A glutamate on a helix, a few positions along from a pair of arginines, marks this binding site on the archaeal small ribosomal subunit protein eS17. The binder is a nanobody, numbered sequentially along its chain. All structures and binding effects here are predicted by a model, and none is an experimental finding.

Target sequence: MGRVKPKYIKSLARRLLETYPDKFTDSFEENKKAVAQLADIPSKTVRNKVAGYITRLVKRLKTQEKTESAA

Starting nanobody: QVQLQESGGGLVQPGGSLRLSCAASGRTFSIFPMGWFRQAPGKGREFVASIGIFGISTDYTDSVKGRFTISRDNAKNTMYLQMNNLKPEDTATYYCARSTSLRRSRNEENYDHWGQGTQVTVSS

Co-folded model of the target and the binder:
């Protein structure tokens, strides 16, 4: 049983988000579809982990944007 | 509010090197693409380089390609411009700036926060 390292998941997620910033949202379900369409990742488990991390990144970015606008 | 402060400018001979830093205050540095622009006396401000939010994708104006390297350290809220093989035409005030969106841009209108600038002078 192979296990994908967390660093690999994070690296791939960051690369996808930086390359296609308009394709990702704060919705995990939408991001799962986007990852499947934008990257050649055969493992559903890896795709889901990447999408999860992207979702977390987008939510963090939106929270920081709100703080900046309110200030 | 975000405040940006450039440092590392100075006087250098042609062929020399300088490393500029852009320090950001506040918590918003790590979520935005960033850019370097420069302005020579009597000229408009021109694009130099830009970098994505994670430092993976970069872009450079043609005249600095191969000589300048943009990088960022999000843990330190700092962006860098390594300038090698400097030429007299690189003489300018250099500004760091933060993008208004997640997409890198060469257009200064897409940047909403600017540093005060640091002077780079390349003279024989």
């Amino acid at each position: 049983m192979g296990r994908v390292k967390p660093k690999y998941i994070k690296s791939l997620a960051r690369r996808l988000l930086e390359t296609y910033p308009d394709k990702f949202t704060d919705s995990f379900e939408e991001n799962k579809k986007a990852v499947a369409q934008l990257a050649d990742i055969p493992s559903k488990t890896v795709r889901n982990k990447v999408a999860g991390y992207i979702t977390r990144l987008v939510k963090r970015l939106k929270t920081q944007e709100k703080t900046e606008s309110a200030a | 509010q975000v405040q940006l402060q450039e440092s590392g400018g100075g006087l250098v001979q042609p062929g020399g090197s300088l490393r500029l830093s852009c320090a950001a205050s506040g918590r918003t540095f790590s979520i935005f693409p960033m850019g370097w622009f420069r302005q020579a006396p009597g000229k408009g401000r021109e694009f130099v380089a830009s970098i994505g939010i994670f430092g993976i994708s970069t872009d450079y104006t043609d005249s600095v390609k191969g000589r300048f390297t943009i990088s960022r350290d999000n843990a330190k809220n700092t962006m860098y411009l390594q300038m090698n093989n400097l030429k007299p035409e690189d003489t300018a005030t250099y500004y760091c700036a933060r993008s208004t969106s997640l997409r890198r841009s060469r257009n200064e209108e897409n940047y909403d926060h600017w540093g005060q600038g640091t002077q780079v002078t390349v003279s024989s």

That glutamate is the target's E18, which the binder's CDR2 loop meets beside R14 and R15. CDR1 lies along another target helix, from L61 to E68, while CDR3 reaches L61, E68, P21 and D22. The starting nanobody is the first lead.

## Round 1

What happens with F to D at position 54, S to A at 57 and R to N at 103? Predicted binding is weaker, and the model cannot place the binder reliably. The binder's F54 lay against the target's R14, E18 and L57, its S57 hydrogen-bonded to E18, and its R103 formed a salt bridge with D22. An aspartate beside E18 may be repelled, but any of these changes could contribute.

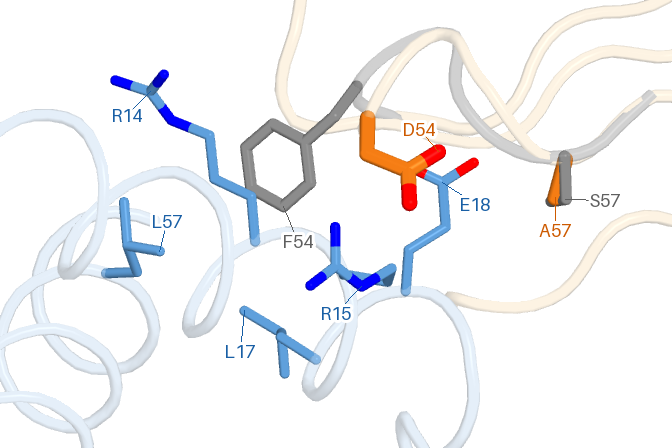
F to D at 54 and S to A at 57, overlaid on the earlier pose, with old side chains gray, new ones orange and the target's R14, E18 and L57 among those in blue. Here and below, any dashes link polar atoms that lie close in one sampled model; the discussion ignores those that don't recur across predictions.

## Round 2

How about G to F at position 55, S to T at 57 and R to K at 103? Computed binding stays about level. The binder's F55 gains a backbone hydrogen bond to the target's E18, and T57 keeps serine's bonds while fitting more closely against that glutamate. K103 still touches P21 but loses the salt bridge to D22, so gains and losses may cancel.

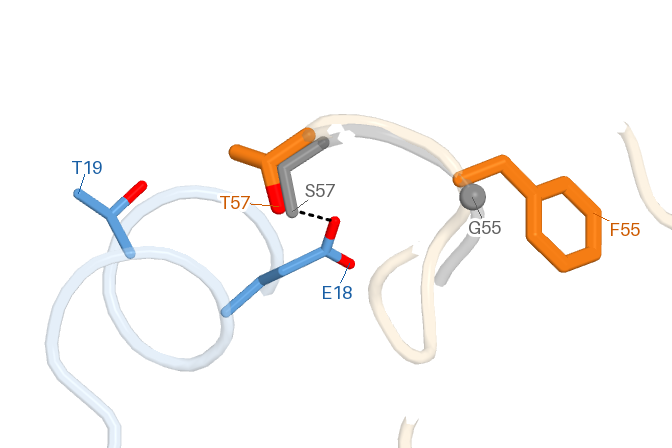
S to T at 57 and G to F at 55, with the target's E18 and T19.

## Round 3

What does I to P at position 31 do? The prediction hardly moves. Isoleucine touched the target's L61, Q64 and E65, whereas proline keeps only L61. The hydrogen bond to the target's E68 passes from the binder's T28 to S30, suggesting that CDR1 can adjust.

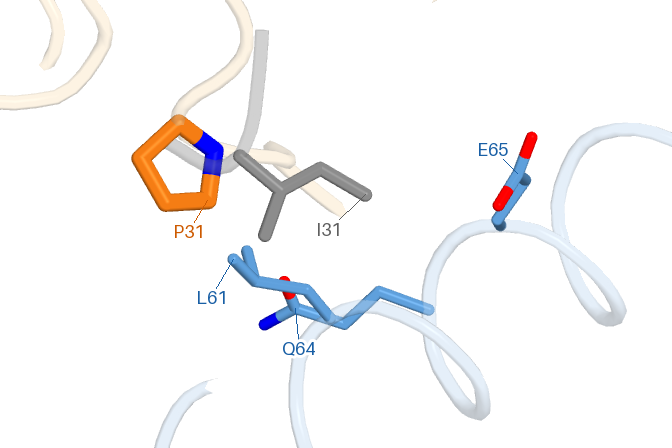
I to P at 31, with the target's L61, Q64 and E65.

## Round 4

Does I to L at position 56 matter? Predicted binding is essentially unchanged. Both hydrophobic side chains rest against the target's R14, R15 and E18, and the backbone hydrogen bond to E18 remains.

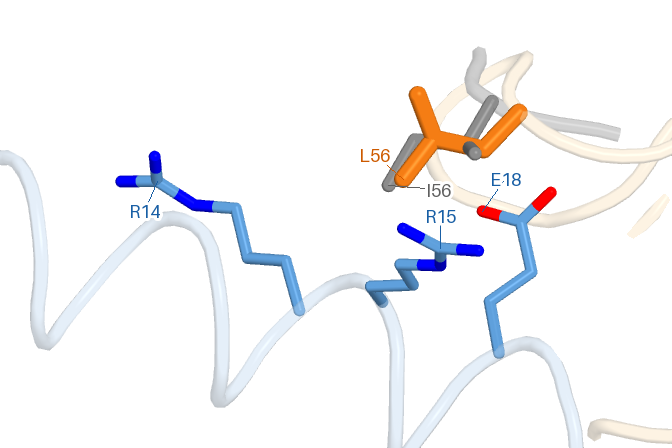
I to L at 56, with the target's R14, R15 and E18.

## Round 5

What follows from S to G at position 30, I to G at 31 and F to L at 54? The variant comes out behind in the prediction, with an uncertain pose. The binder's S30 had no lasting contact, but I31 lay on the target's L61 helix and F54 beside E18. Less surface at both patches, or a floppier CDR1, could be responsible.

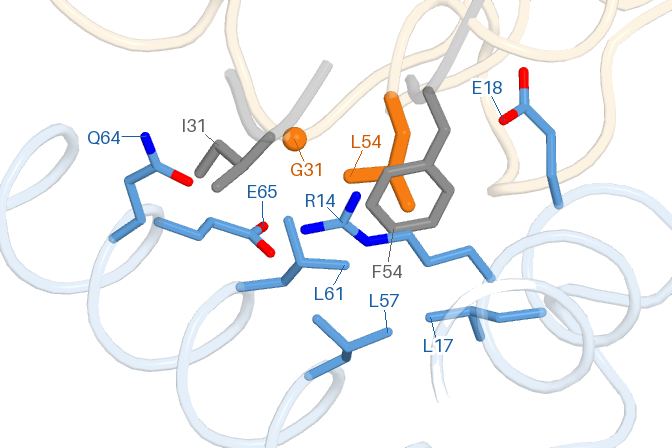
F to L at 54 and I to G at 31, with the target's R14, E18, L57 and L61.

## Round 6

And F to V at position 29? Computed binding is much the same. Neither side chain makes sustained contact with the target.

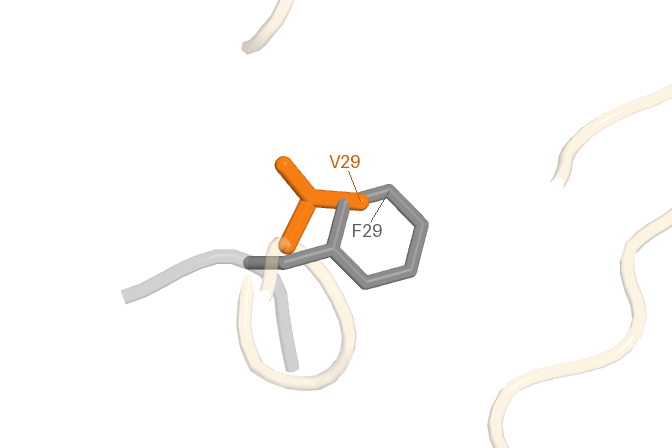
F to V at 29, with no target residue near enough to draw.

## Round 7

How does the binder fare with I to V at position 31, G to F at 55 and L to I at 102? Computed binding goes down, and no dependable pose emerges. The binder's I31 and L102 both touched the target's L61, while G55 only grazed E18. Since F55 was tolerated in round 2, the altered hydrophobic fit around L61 is a plausible cause, though untested alone.

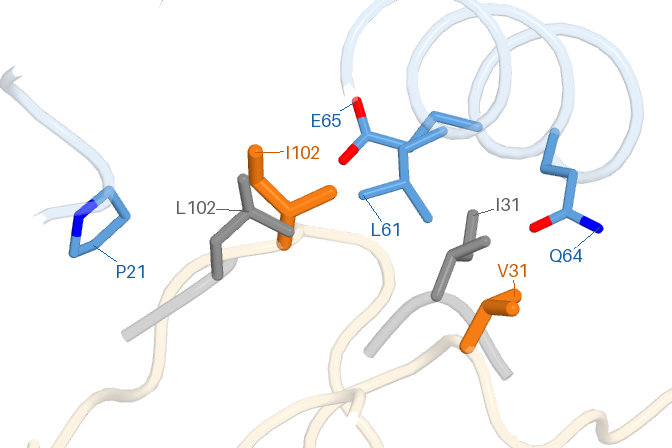
L to I at 102 and I to V at 31, with the target's P21, L61, Q64 and E65.

## Round 8

What comes of S to K at position 57? It ties with the current lead in the prediction. Lysine gives up serine's side-chain hydrogen bond to the target's E18 but lies against that residue and keeps the backbone bond. No salt bridge appears, despite the opposite charges.

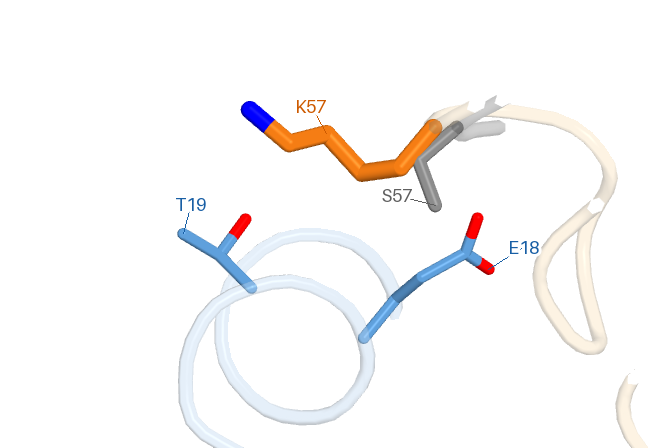
S to K at 57, with the target's E18 and T19.

## Round 9

What is the effect of F to H at position 54? It is predicted to weaken binding, and the binder's placement becomes doubtful. Phenylalanine covered the target's L57 and the side chains of R14 and E18. Histidine is smaller and more polar, so this patch probably prefers a large nonpolar ring.

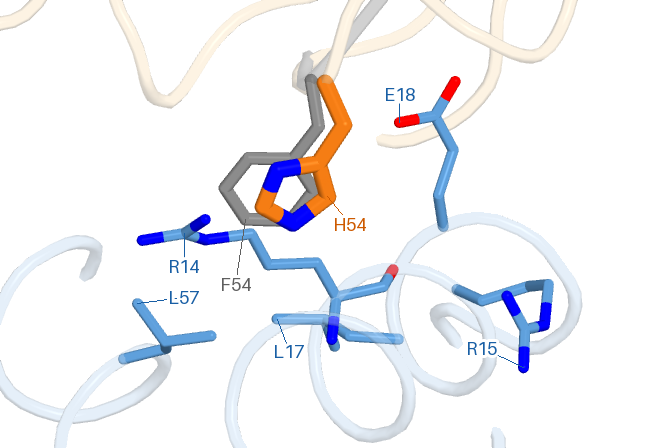
F to H at 54, overlaid on the earlier pose, with the target's R14, L17, E18 and L57.

## Round 10

What about F to L at position 54, G to L at 55 and R to V at 103? The variant is inferior by the score and has no trustworthy pose. It removes the ring beside the target's L57, adds bulk near E18 and discards the charge that paired with D22. Their effects cannot be separated.

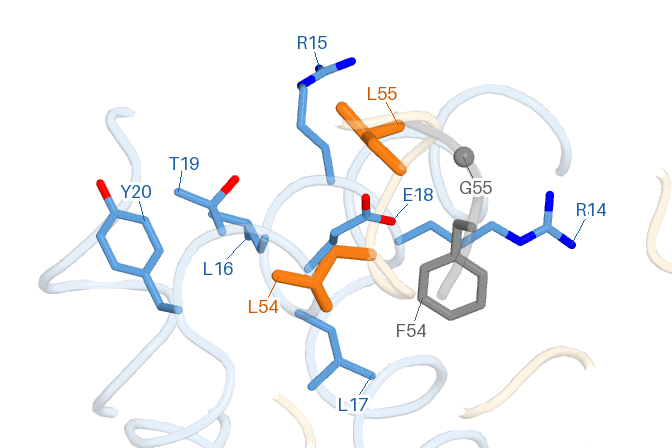
F to L at 54 and G to L at 55, overlaid on the earlier pose, with the target's R14, L17, E18 and T19.

## Round 11

How do F to L at position 54 and L to I at 102 play out? Predicted binding is weaker, again without a settled pose. Both positions stay hydrophobic, so shape may matter where they meet the target's L57 and L61, respectively. Every variant lacking the binder's F54 has fallen behind, though only histidine was tested alone.

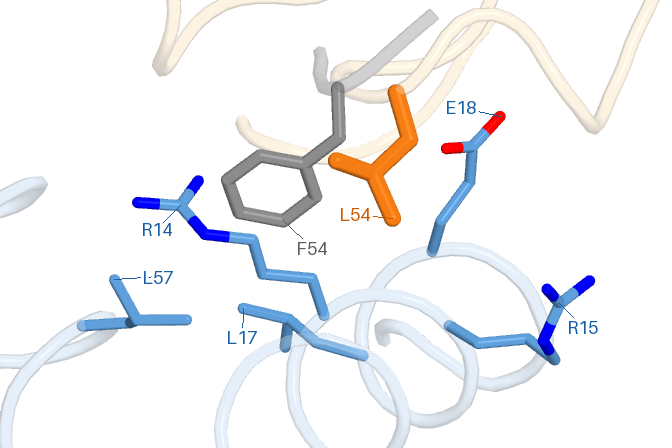
F to L at 54, with the target's R14, L17, E18 and L57.

## Round 12

What results from I to L at position 56 with S to T at 57? The pair comes out ahead in the prediction and becomes the current lead. The binder's L56 keeps isoleucine's contacts with the target's R14, R15 and E18. T57 retains serine's hydrogen bonds and also nestles against E18, presumably through its extra methyl group. L56 alone was neutral, so the gain may come from threonine or from the pairing.

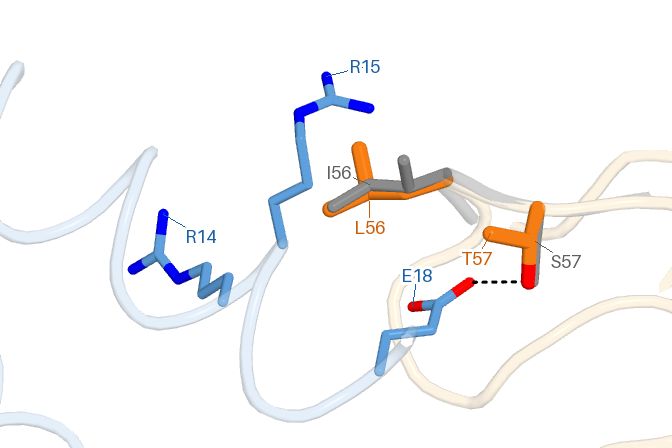
I to L at 56 and S to T at 57, with the target's R14, R15 and E18.

## Round 13

Where do F to R at position 29 and G to R at 55 leave the design? Computed binding falls below the current lead's, and the pose is unresolved. The binder's F29 had no persistent contact and G55 just brushed the target's E18, so lost contacts explain little. The long, charged replacements may disturb the loops.

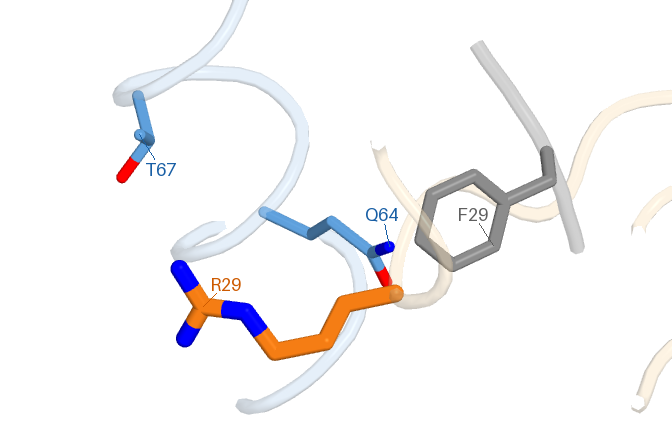
F to R at 29, overlaid on the earlier pose, with the target's Q64 and T67.

## Round 14

What does L to R at position 56 bring? Predicted binding is far weaker, with no reliable placement. Leucine lay against the target's R14 and R15. An arginine there probably suffers charge repulsion that nearby E18 cannot offset.

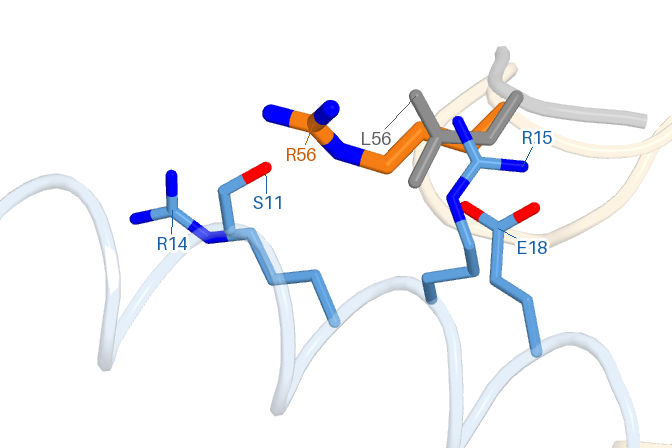
L to R at 56, with the target's S11, R14, R15 and E18.

## Round 15

What happens with F to V at position 29, I to P at 31 and D to P at 112? Computed binding goes up, and all three join the current lead. The binder's V29 and P112, like their predecessors, make no steady target contact, and P31 merely grazes L61 where isoleucine touched L61 and Q64. Elsewhere, the binder's T28 gains a backbone hydrogen bond to the target's Q64, S30 settles against Q64, and G55 bonds through its backbone to E18. The effect looks indirect, perhaps through loop shape. V29 and P31 were each neutral earlier, but P112 has no separate test.

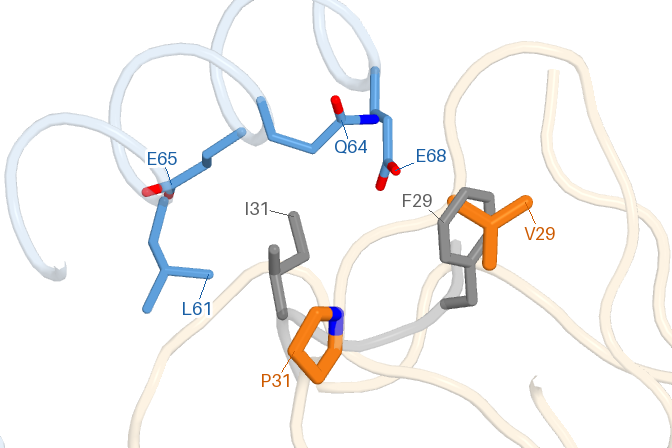
I to P at 31 and F to V at 29, with the target's L61, Q64, E65 and E68.

## Round 16

How does R to I at position 98 turn out? It is inferior by the score. Arginine formed a salt bridge with the target's E68, while isoleucine makes no lasting contact. The binder's R103 picks up contact with the target's P21, apparently too little to compensate.

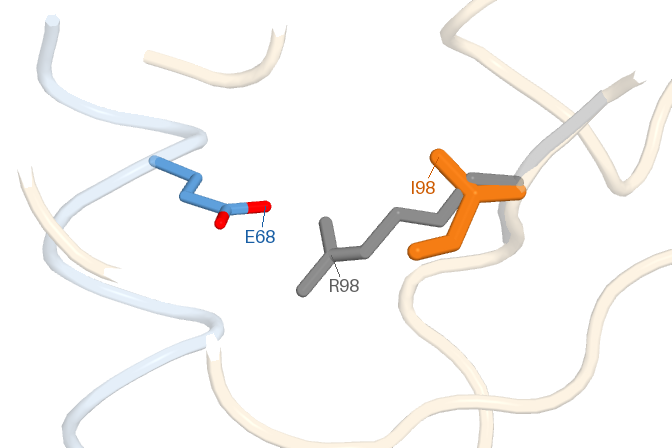
R to I at 98, with the target's E68.

## Round 17

What about F to K at position 32? It is predicted to strengthen binding greatly, and becomes part of the current lead. Phenylalanine lay against the target's L61, Q64 and E65, whereas lysine forms a salt bridge with E65, probably a better match for this acidic stretch. CDR1's other contacts shift too: R27 meets the target's A71, T28 trades its bond to Q64 for contact with T67, and S30 adds a backbone hydrogen bond to E68.

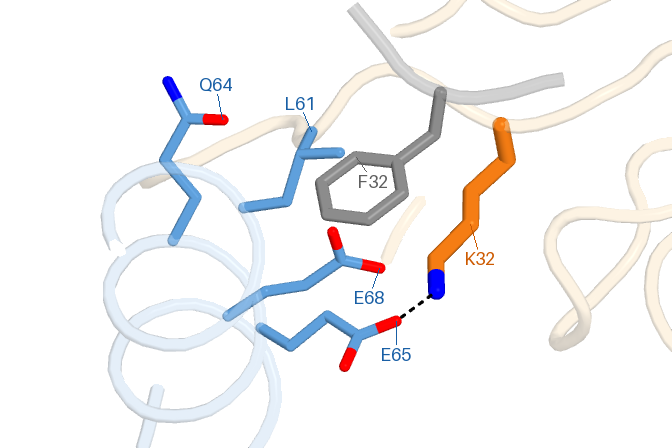
F to K at 32, with the target's L61, Q64, E65 and E68.

## Round 18

Does T to V at position 28 make a difference? Predicted binding holds roughly steady, so the current lead keeps threonine. Threonine touched the target's T67, while valine only skims E68. The binder's R27 and V29 gain contacts around T67 as its V2 and S30 lose some with E68, a seemingly even exchange.

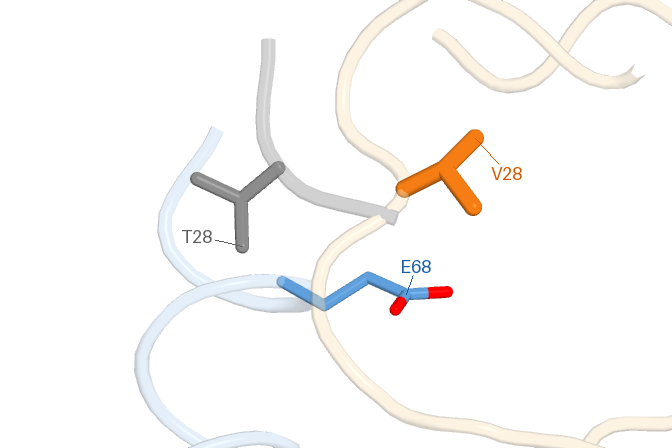
T to V at 28, with the old binder overlaid on the new pose and the target's E68 drawn.

## Round 19

What follows from I to H at position 53, G to S at 55 and L to F at 56? The variant comes out far behind in the prediction, and its pose is uncertain. The binder's I53 rested on the target's E18, the backbones of G55 and L56 bonded to it, and L56 touched R14 and R15. The replacements may crowd this snug loop, but none can be singled out.

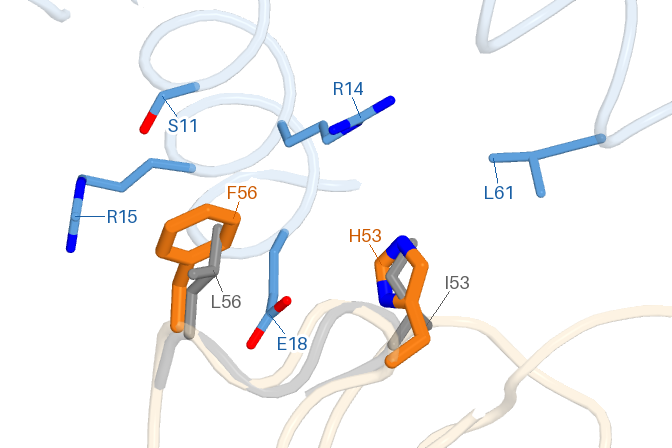
L to F at 56 and I to H at 53, with the target's R14, R15, E18 and L61.

## What the target wants

The best design overall comes from round 17 and carries V29, P31, K32, L56, T57 and P112. Its predicted binding is far stronger than the starting nanobody's, and its interface is modelled with confidence.

Final sequence: QVQLQESGGGLVQPGGSLRLSCAASGRTVSPKPMGWFRQAPGKGREFVASIGIFGLTTDYTDSVKGRFTISRDNAKNTMYLQMNNLKPEDTATYYCARSTSLRRSRNEENYPHWGQGTQVTVSS

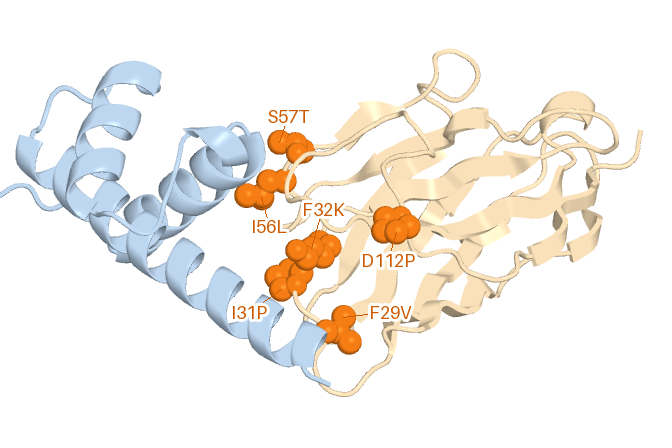
The final complex, with the target pale blue, the binder pale orange and side chains that differ from the start as orange spheres.

The predictions favor a CDR2 that wraps the target's E18 in backbone hydrogen bonds from binder positions 54 to 57. They prefer phenylalanine at 54, against the target's R14, L17, E18 and L57, and an aliphatic side chain at 56, against R14 and R15. Leucine at 56 paired with threonine at 57 does best.

Along the other helix, they favor positive charges facing the target's glutamates: binder K32 for E65 and R98 for E68. The binder's R103 also pairs with the target's D22, though its importance is less clear, and positions 28, 29 and 31 allow some variation.

The clearest things to avoid, by these predictions, are a positive charge at binder position 56, replacing F54 and removing the charge at 98.